The surface this binder covers runs from a helical face, across neighboring strands, to several loops of the iron-only hydrogenase system regulator from Bacillota. The binder is an antibody Fv.

Target sequence: MNRDICIVGILVDERSCQAPEVQEVLTKHGSRILSRNGIPDPGKERGIITLTMQASDEERISLENDLNGIGGVYTKSFCLAKAIE

Starting design: VH: EVQLVQSGAEVKKPGASVKVSCKASGYTFTRSWMHWVRQAPGQGLEWIGGILPDDGRTKYRQKFQGRVTMTADTSTSTVYMELSSLRSEDTAVYYCARRSGGEDEDDYKMSFDVWGQGTLVTVSS VL: DVQVTQSPSSLSASVGDRVTITCRSSESVGNDFGFNMLSWYLHKPGKAPQLLIYEGSNRASGVPDRFSGSGSGTDFTLTISSLQPEDFATYYCMQSFLYPLTFGQGTKVEIK

This is the structural model for those sequences.
Amino acid sequence: MNRDICIVGILVDERSCQAPEVQEVLTKHGSRILSRNGIPDPGKERGIITLTMQASDEERISLENDLNGIGGVYTKSFCLAKAIE
Amino acid sequence: EVQLVQSGAEVKKPGASVKVSCKASGYTFTRSWMHWVRQAPGQGLEWIGGILPDDGRTKYRQKFQGRVTMTADTSTSTVYMELSSLRSEDTAVYYCARRSGGEDEDDYKMSFDVWGQGTLVTVSS
Amino acid sequence: DVQVTQSPSSLSASVGDRVTITCRSSESVGNDFGFNMLSWYLHKPGKAPQLLIYEGSNRASGVPDRFSGSGSGTDFTLTISSLQPEDFATYYCMQSFLYPLTFGQGTKVEIK
């Protein structure tokens, strides 16, 4: 199982009040998340969360699918390096 | 190649239920949301709901909540949509559609990139 | 719910014409930085809908260059630069940012 270092960007629409559900997803996937950082939208319409993950394609896709089911949440990701093991 | 093949046309009476199937092939079935969209005669497209086959999680449009049930069978790569308490206004062509989700085709991620051929459901007395 | 309104509801045009269809959402579904959760579909009777444009401006694989999408936020446009015989169909926009997912009411493009 290859676990690459991947960056995941998450846009959360603050109008939807989905922050608790997003946090639950991040907690579920927490063993694959190396770091996370949040940046508030100046207009308070959106929040931005950036993740660094060490994850297989399956694990990264699982996170993205969980987030895409929430609504008002958009994700993009890409991987920087191949897994060592 | 990705394909979605739906079950055949159905004729039902008011009050009955219908269960439409959508068999997927050509991609990893559990990695993409599957949605259902319908079109009544002379009307536009209407989203009904979706299912994530990985764990069976569903999202339904409120007007169908309580009447629609979506399920997935990962052993056959098939999604089902069951609509109960049918009314004449449920007469429509029902489509399944894949929401592109996380494979190397993420350019389509927030859209319906592959559609089934449609299933006509007619509700008449 | 996000309301999505298309304009016009129908139009008549000739082969070779430039056609413009607009889509307006009641709430923002994107911004100028490319997070526009709006897609365009072509639909002919008896056939499944076909994806034309995703994320506001990107052509789906196999879609001819004459189709282009533009706009951001609440206002989006589909343009067909030179209408072909196979383009006579009904066109729908759909927002996919907020649940429920919603389509515009459709724009029927008919031969003049």
């Amino acid at each position: 199982m290859n676990r690459d270092i991947c960056i995941v960007g998450i846009l959360v629409d603050e109008r939807s009040c989905q922050a608790p559900e997003v946090q639950e997803v991040l907690t579920k996937h927490g063993s694959r998340i190396l770091s996370r950082n949040g940046i508030p939208d100046p207009g308070k319409e959106r929040g931005i969360i950036t993740l660094t993950m060490q994850a297989s394609d399956e694990e990264r896709i699982s996170l993205e699918n969980d987030l895409n089911g929430i609504g008002g949440v958009y994700t993009k990701s890409f991987c920087l390096a191949k897994a060592i093991e | 190649e990705v394909q979605l093949v739906q079950s055949g046309a159905e004729v039902k009476k008011p009050g009955a239920s219908v269960k439409v199937s959508c068999k997927a092939s050509g991609y990893t079935f559990t990695r993409s949301w599957m949605h259902w969209v319908r079109q009544a005669p002379g009307q536009g497209l209407e989203w009904i709901g979706g299912i994530l086959p990985d764990d069976g999680r569903t999202k339904y449009r409120q007007k169908f909540q309580g009447r629609v049930t979506m399920t997935a069978d990962t052993s056959t790569s098939t999604v089902y949509m069951e609509l109960s308490s049918l009314r004449s206004e449920d007469t429509a062509v029902y489509y399944c559609a894949r929401r592109s989700g996380g494979e190397d085709e993420d350019d389509y991620k927030m859209s319906f990139d592959v559609w089934g051929q449609g299933t006509l459901v007619t509700v008449s007395s | 719910d996000v309301q999505v309104t298309q304009s016009p509801s129908s139009l008549s045009a000739s082969v070779g014409d430039r056609v413009t269809i607009t889509c307006r959402s009641s709430e923002s579904v994107g911004n100028d930085f490319g997070f526009n959760m709006l897609s365009w579909y072509l639909h002919k009777p008896g056939k499944a809908p076909q994806l034309l444009i995703y994320e506001g401006s990107n052509r789906a694989s196999g879609v001819p260059d004459r189709f282009s999408g533009s706009g951001s936020g609440t206002d989006f446009t589909l343009t067909i630069s030179s209408l072909q015989p196979e383009d006579f169909a009904t066109y729908y926009c759909m927002q996919s940012f907020l649940y429920p997912l919603t389509f515009g009411q459709g724009t029927k493009v008919e031969i003049k």

Heavy- and light-chain residues carry the prefixes H: and L:, target residues have none, and numbering is sequential along each chain. All structures and binding effects are computed rather than measured. Each round mutates the parent, the best design so far, and its mutations carry forward only if the variant becomes the new parent.

Round 1 changes F to Y at position L:97, and the calculation disfavors it. In the parent, this CDR-L3 phenylalanine lies against D13 and G72 and shares a backbone hydrogen bond with G72. Tyrosine adds only a hydroxyl, which may be hard to accommodate, but the variant has no reliable pose in which to check.

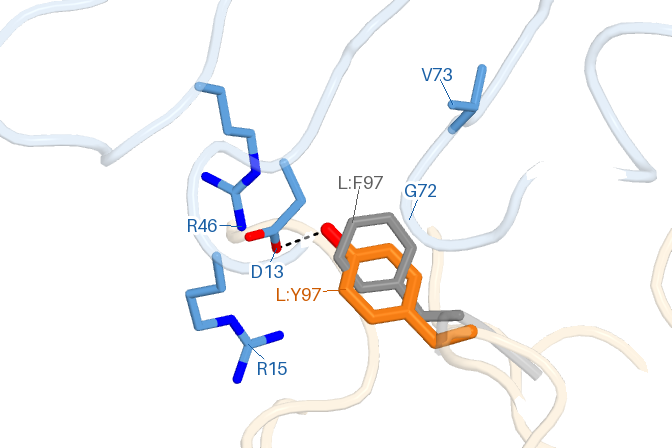
F to Y at position L:97, with the old side chain gray, the new one orange, and target residues including D13, R15 and G72 blue. In every panel, a dashed line is a polar contact in that particular model; a bond that most other predictions lack is treated as absent in the text.

Round 2 tries F to T at position L:97, with a strongly negative predicted effect. The complex cannot be modelled with confidence. Threonine is small and branched, and probably cannot cover the surface that the ring occupies over D13 and G72.

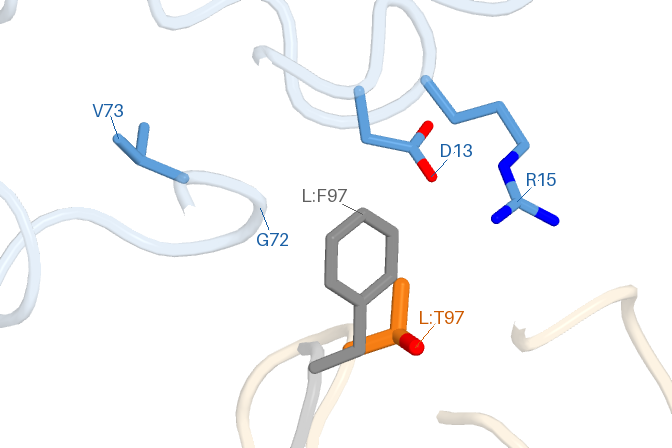
F to T at position L:97, with target D13, R15, G72 and V73.

Round 3 combines M to N at position L:37 with F to L at position L:97, and the modelled interface deteriorates. The parent's L:M37, in CDR-L1, rests on Y74, so the pair alters nonpolar contacts there and at D13 and G72. No dependable pose emerges, and the cost cannot be divided between the mutations.

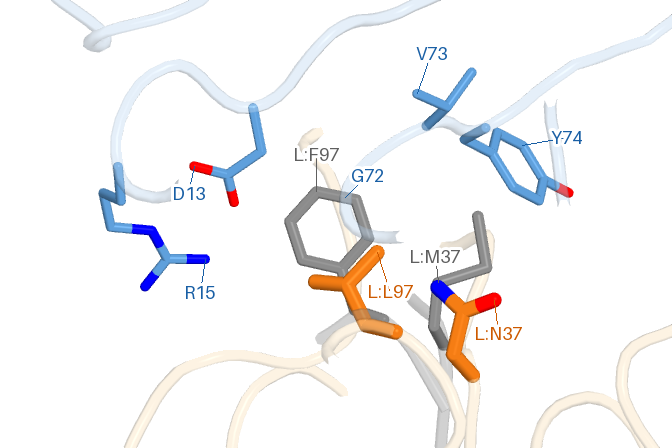
M to N at position L:37 and F to L at position L:97, with target D13, G72 and Y74.

In round 4, M to Q at position L:37 is disfavored by the calculation. Glutamine is about as long as methionine but ends in a polar amide. Its placement is uncertain, though the result suggests that the Y74 ring prefers a nonpolar neighbor here.

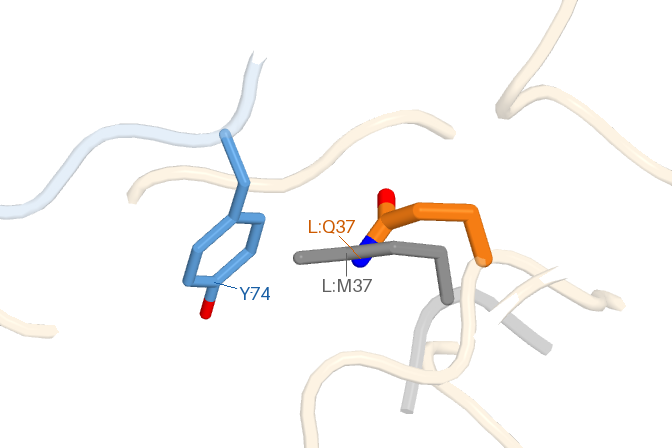
M to Q at position L:37, with target Y74.

Round 5 changes E to I at position L:55, and the predicted effect is about neutral. The CDR-L2 glutamate lies against Y74 and hydrogen bonds to it, whereas isoleucine meets Q18 in a different binding pose. The tie therefore does not show that the two side chains do the same job. The parent stays.

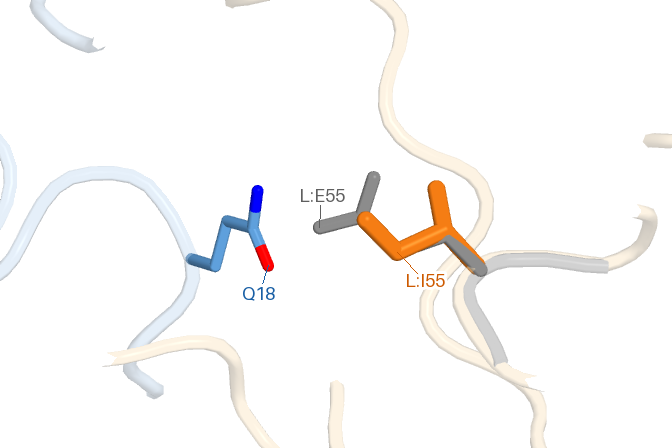
E to I at position L:55, with target Q18 and the old binder superimposed on the new pose.

With W to S at position H:33 in round 6, the modelled interface deteriorates sharply. This CDR-H1 tryptophan hydrogen bonds to the N65 backbone and covers G69. The variant has no trustworthy pose, plausibly because serine cannot replace an indole that supplies both a broad surface and a well-placed donor.

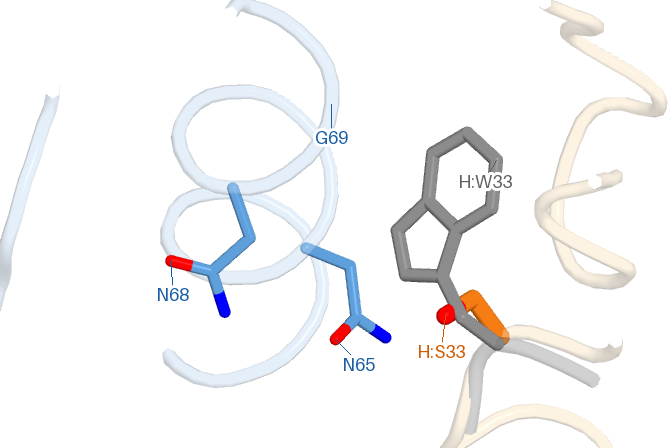
W to S at position H:33, with target N65, N68 and G69.

Round 7 pairs M to W at position H:110 with S to D at position L:28, and is strongly disfavored by the calculation. In the parent, H:M110 of CDR-H3 only grazes N68 and Y74, while L:S28 of CDR-L1 makes a backbone hydrogen bond to R15. Added bulk or added charge could be responsible, and there is no reliable model to distinguish them.

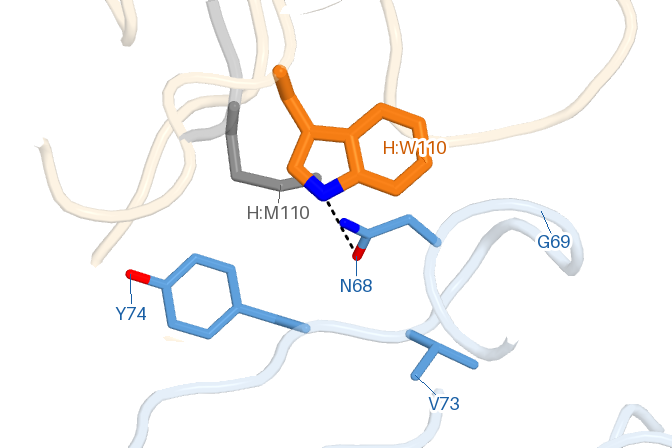
M to W at position H:110, with target N68, G69, V73 and Y74.

Round 8 pairs G to S at position H:101 with G to T at position L:30, and the modelled interface improves. Neither glycine holds a steady target contact, nor does the new CDR-H3 serine. In CDR-L1, L:T30 gains a backbone hydrogen bond to R15, and L:D32 settles against D13 with another, despite their like charges. L:Y99 loses contact with I70. Replacing flexible glycines may steady the loops, although neither mutation can be credited alone. Both enter the new parent.

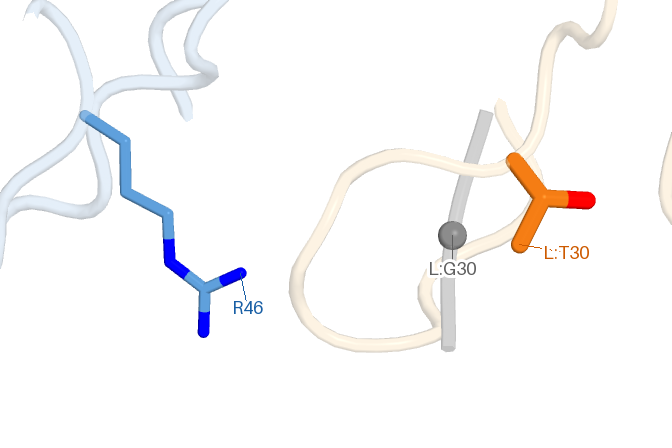
G to T at position L:30, with target R46.

Round 9 introduces K to N at position H:59 and F to W at position L:33, and the predicted effect is strongly negative. The CDR-H2 lysine hydrogen bonds to the G69 backbone, and the CDR-L1 phenylalanine sits on the hydrophobic strand residues L11 and I48. Asparagine may be too short or tryptophan too large, but the variant cannot be placed with confidence.

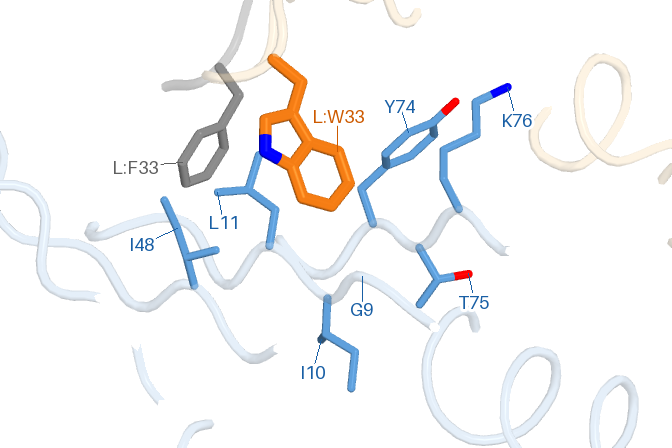
F to W at position L:33, with target L11, I48, Y74 and K76.

In round 10, R to V at position H:31 is favored by the calculation. The parent's CDR-H1 arginine lies along E58 and I61. Valine contacts S62 instead and keeps the backbone hydrogen bond to N65. H:L52 now meets D66 and H:S101 gains a backbone hydrogen bond to N65, while L:Y99 loses its bond to the N68 backbone. A compact side chain may let the heavy chain sit more snugly on this helix. The variant becomes the parent.

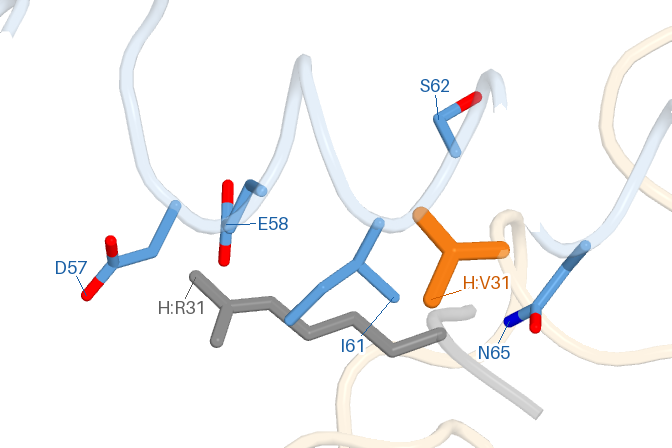
R to V at position H:31, with target E58, I61, S62 and N65.

Round 11 changes S to L at position H:101, and the modelled interface deteriorates greatly. The serine's backbone hydrogen bond to N65 places it close to the helix. Leucine yields no credible pose, and since glycine and serine are both accommodated, lack of room is a reasonable inference.

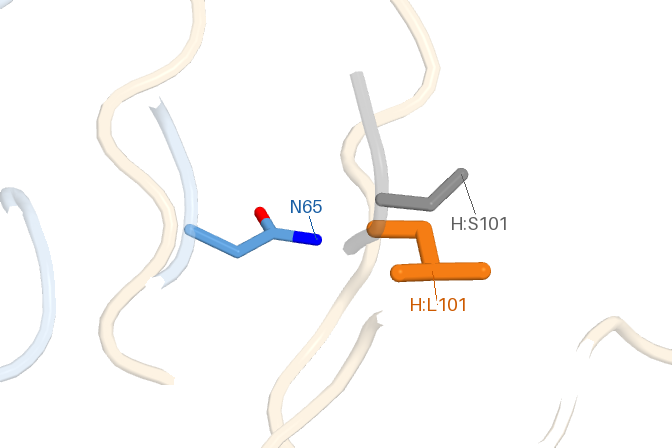
S to L at position H:101, with target N65.

Round 12 tries L to M at position L:98, which the calculation strongly disfavors. The CDR-L3 leucine rests on G71, whereas methionine turns to S16. Contacts appear elsewhere with K28 and I70, but L:F97 no longer packs against G72, L:N31 leaves D13, and H:S101 loses its bond to N65. Leucine's branched shape may help seat the binder on this glycine-rich loop.

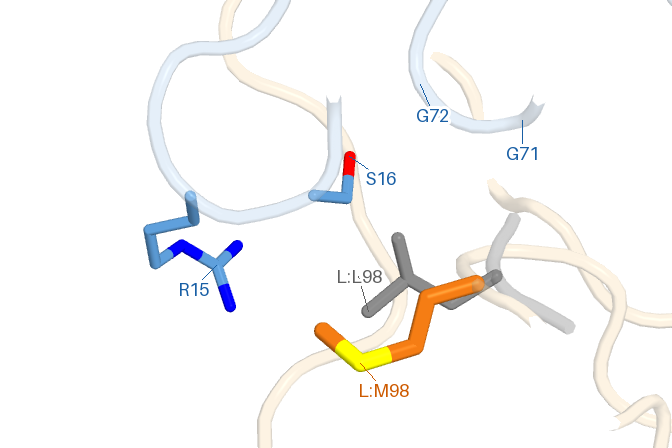
L to M at position L:98, with target R15, S16, G71 and G72.

Round 13 combines S to Q at position L:28 with D to R at position L:32, for a negative predicted effect. Glutamine only brushes R15, where serine makes a backbone hydrogen bond. Arginine removes the like-charge pairing with D13 and E14 and forms a salt bridge to D41, but gives up the aspartate's hydrogen bonds to both. The L:T30 bond to R15 also goes, as do the contacts of L:N31 with D13 and L:L98 with G71. Better charge matching apparently fails to repay the lost network, though neither mutation is tested alone.

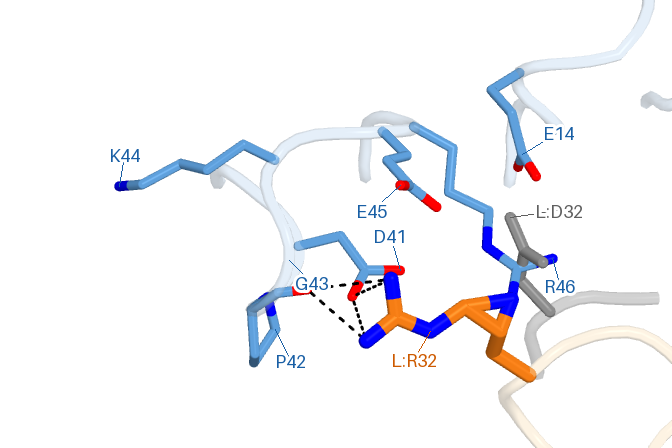
D to R at position L:32, with target E14, D41 and R46.

Round 14 makes R to H at position H:57 and R to T at position H:99, and the modelled interface deteriorates. In CDR-H2, a salt bridge to D66 gives way to a glancing contact with E21. In CDR-H3, a hydrogen bond to the N68 backbone disappears. Elsewhere, salt bridges to K76 and R15 are lost, H:K109 replaces H:M110 against Y74, and L:Y99 reaches I70. One or both positions probably benefit from arginine's reach.

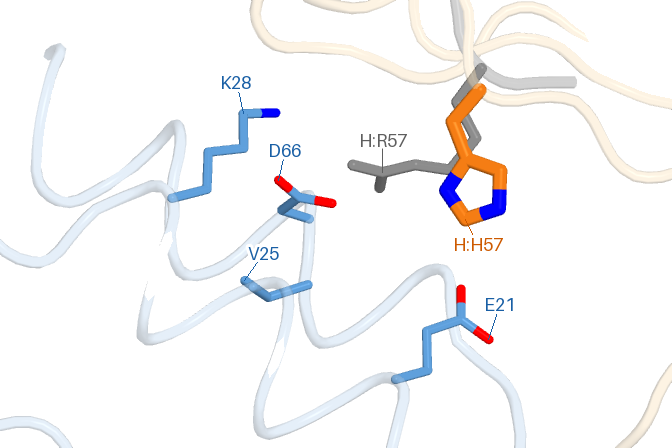
R to H at position H:57, with target E21, V25, K28 and D66.

In round 15, L to D at position H:52 is disfavored by the calculation. The CDR-H2 leucine lies against D66, so aspartate brings two carboxylates together. H:R57 switches its salt bridge from D66 to E21, and H:S101 loses its bond to N65. Charge repulsion is the likely cause.

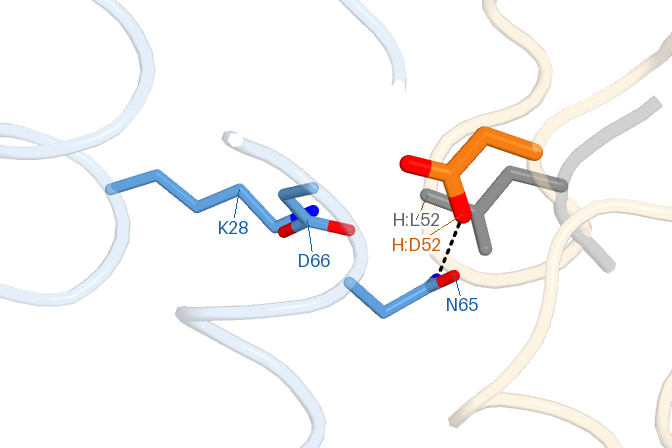
L to D at position H:52, with target K28, N65 and D66.

Round 16 changes E to D at position L:55, and the predicted effect is negative. Aspartate keeps the charge but loses both the hydrogen bond and the packing with Y74, presumably because it is one methylene shorter. H:M110 also leaves Y74 and H:S101 loses its bond to N65, losses that new contacts with K28 and I70 do not appear to offset.

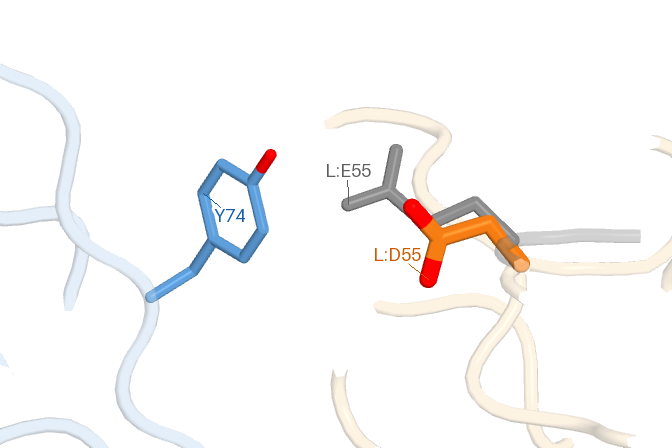
E to D at position L:55, with target Y74.

Round 17 tries L to K at position H:52, and the modelled interface improves. Where leucine simply rests on D66, lysine forms a salt bridge with it and hydrogen bonds to both the side chain and backbone of S62. H:D54 also bonds to S62, while H:V31 gains packing with E58 and H:W33 with N65. These gains seem to outweigh the nearby positive charge of K28, and the contrast with aspartate points to charge complementarity with D66. The lysine is kept.

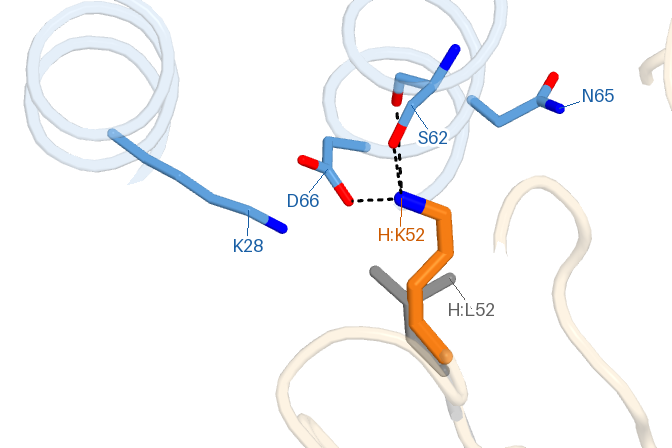
L to K at position H:52, with target K28, S62, N65 and D66.

The best design overall carries R to V at position H:31, L to K at position H:52, G to S at position H:101 and G to T at position L:30. The calculation strongly favors it over the start, and its interface is modelled with confidence.

Final design: VH: EVQLVQSGAEVKKPGASVKVSCKASGYTFTVSWMHWVRQAPGQGLEWIGGIKPDDGRTKYRQKFQGRVTMTADTSTSTVYMELSSLRSEDTAVYYCARRSSGEDEDDYKMSFDVWGQGTLVTVSS VL: DVQVTQSPSSLSASVGDRVTITCRSSESVTNDFGFNMLSWYLHKPGKAPQLLIYEGSNRASGVPDRFSGSGSGTDFTLTISSLQPEDFATYYCMQSFLYPLTFGQGTKVEIK

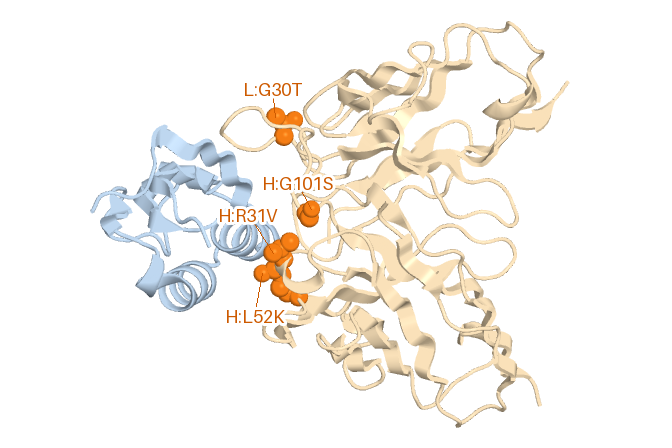
The whole final complex, with the target pale blue, the binder pale orange, and side chains that differ from the start as orange spheres.

Along the target helix from E58 to G69, the predictions favor a compact valine at H:31, tryptophan at H:33, a small residue at H:101 and a lysine at H:52 facing D66. The arginines at H:57 and H:99 add bonds to D66 and N68, although they are tested only together. Around Y74, the favored partners are a nonpolar methionine at L:37 and, in this pose, a glutamate at L:55 long enough to hydrogen bond. The target loops are best matched by phenylalanine at L:97 and leucine at L:98 over G72 and G71, with CDR-L1 making backbone hydrogen bonds from D13 to R15.

The predictions argue against a negative charge at H:52, bulk at H:101, small replacements for the rings at H:33 and L:97, and trading a hydrogen-bond network for one salt bridge. Even conservative mutations at L:55, L:97 and L:98 are disfavored, so this surface appears to select for side-chain length and shape as well as chemical class.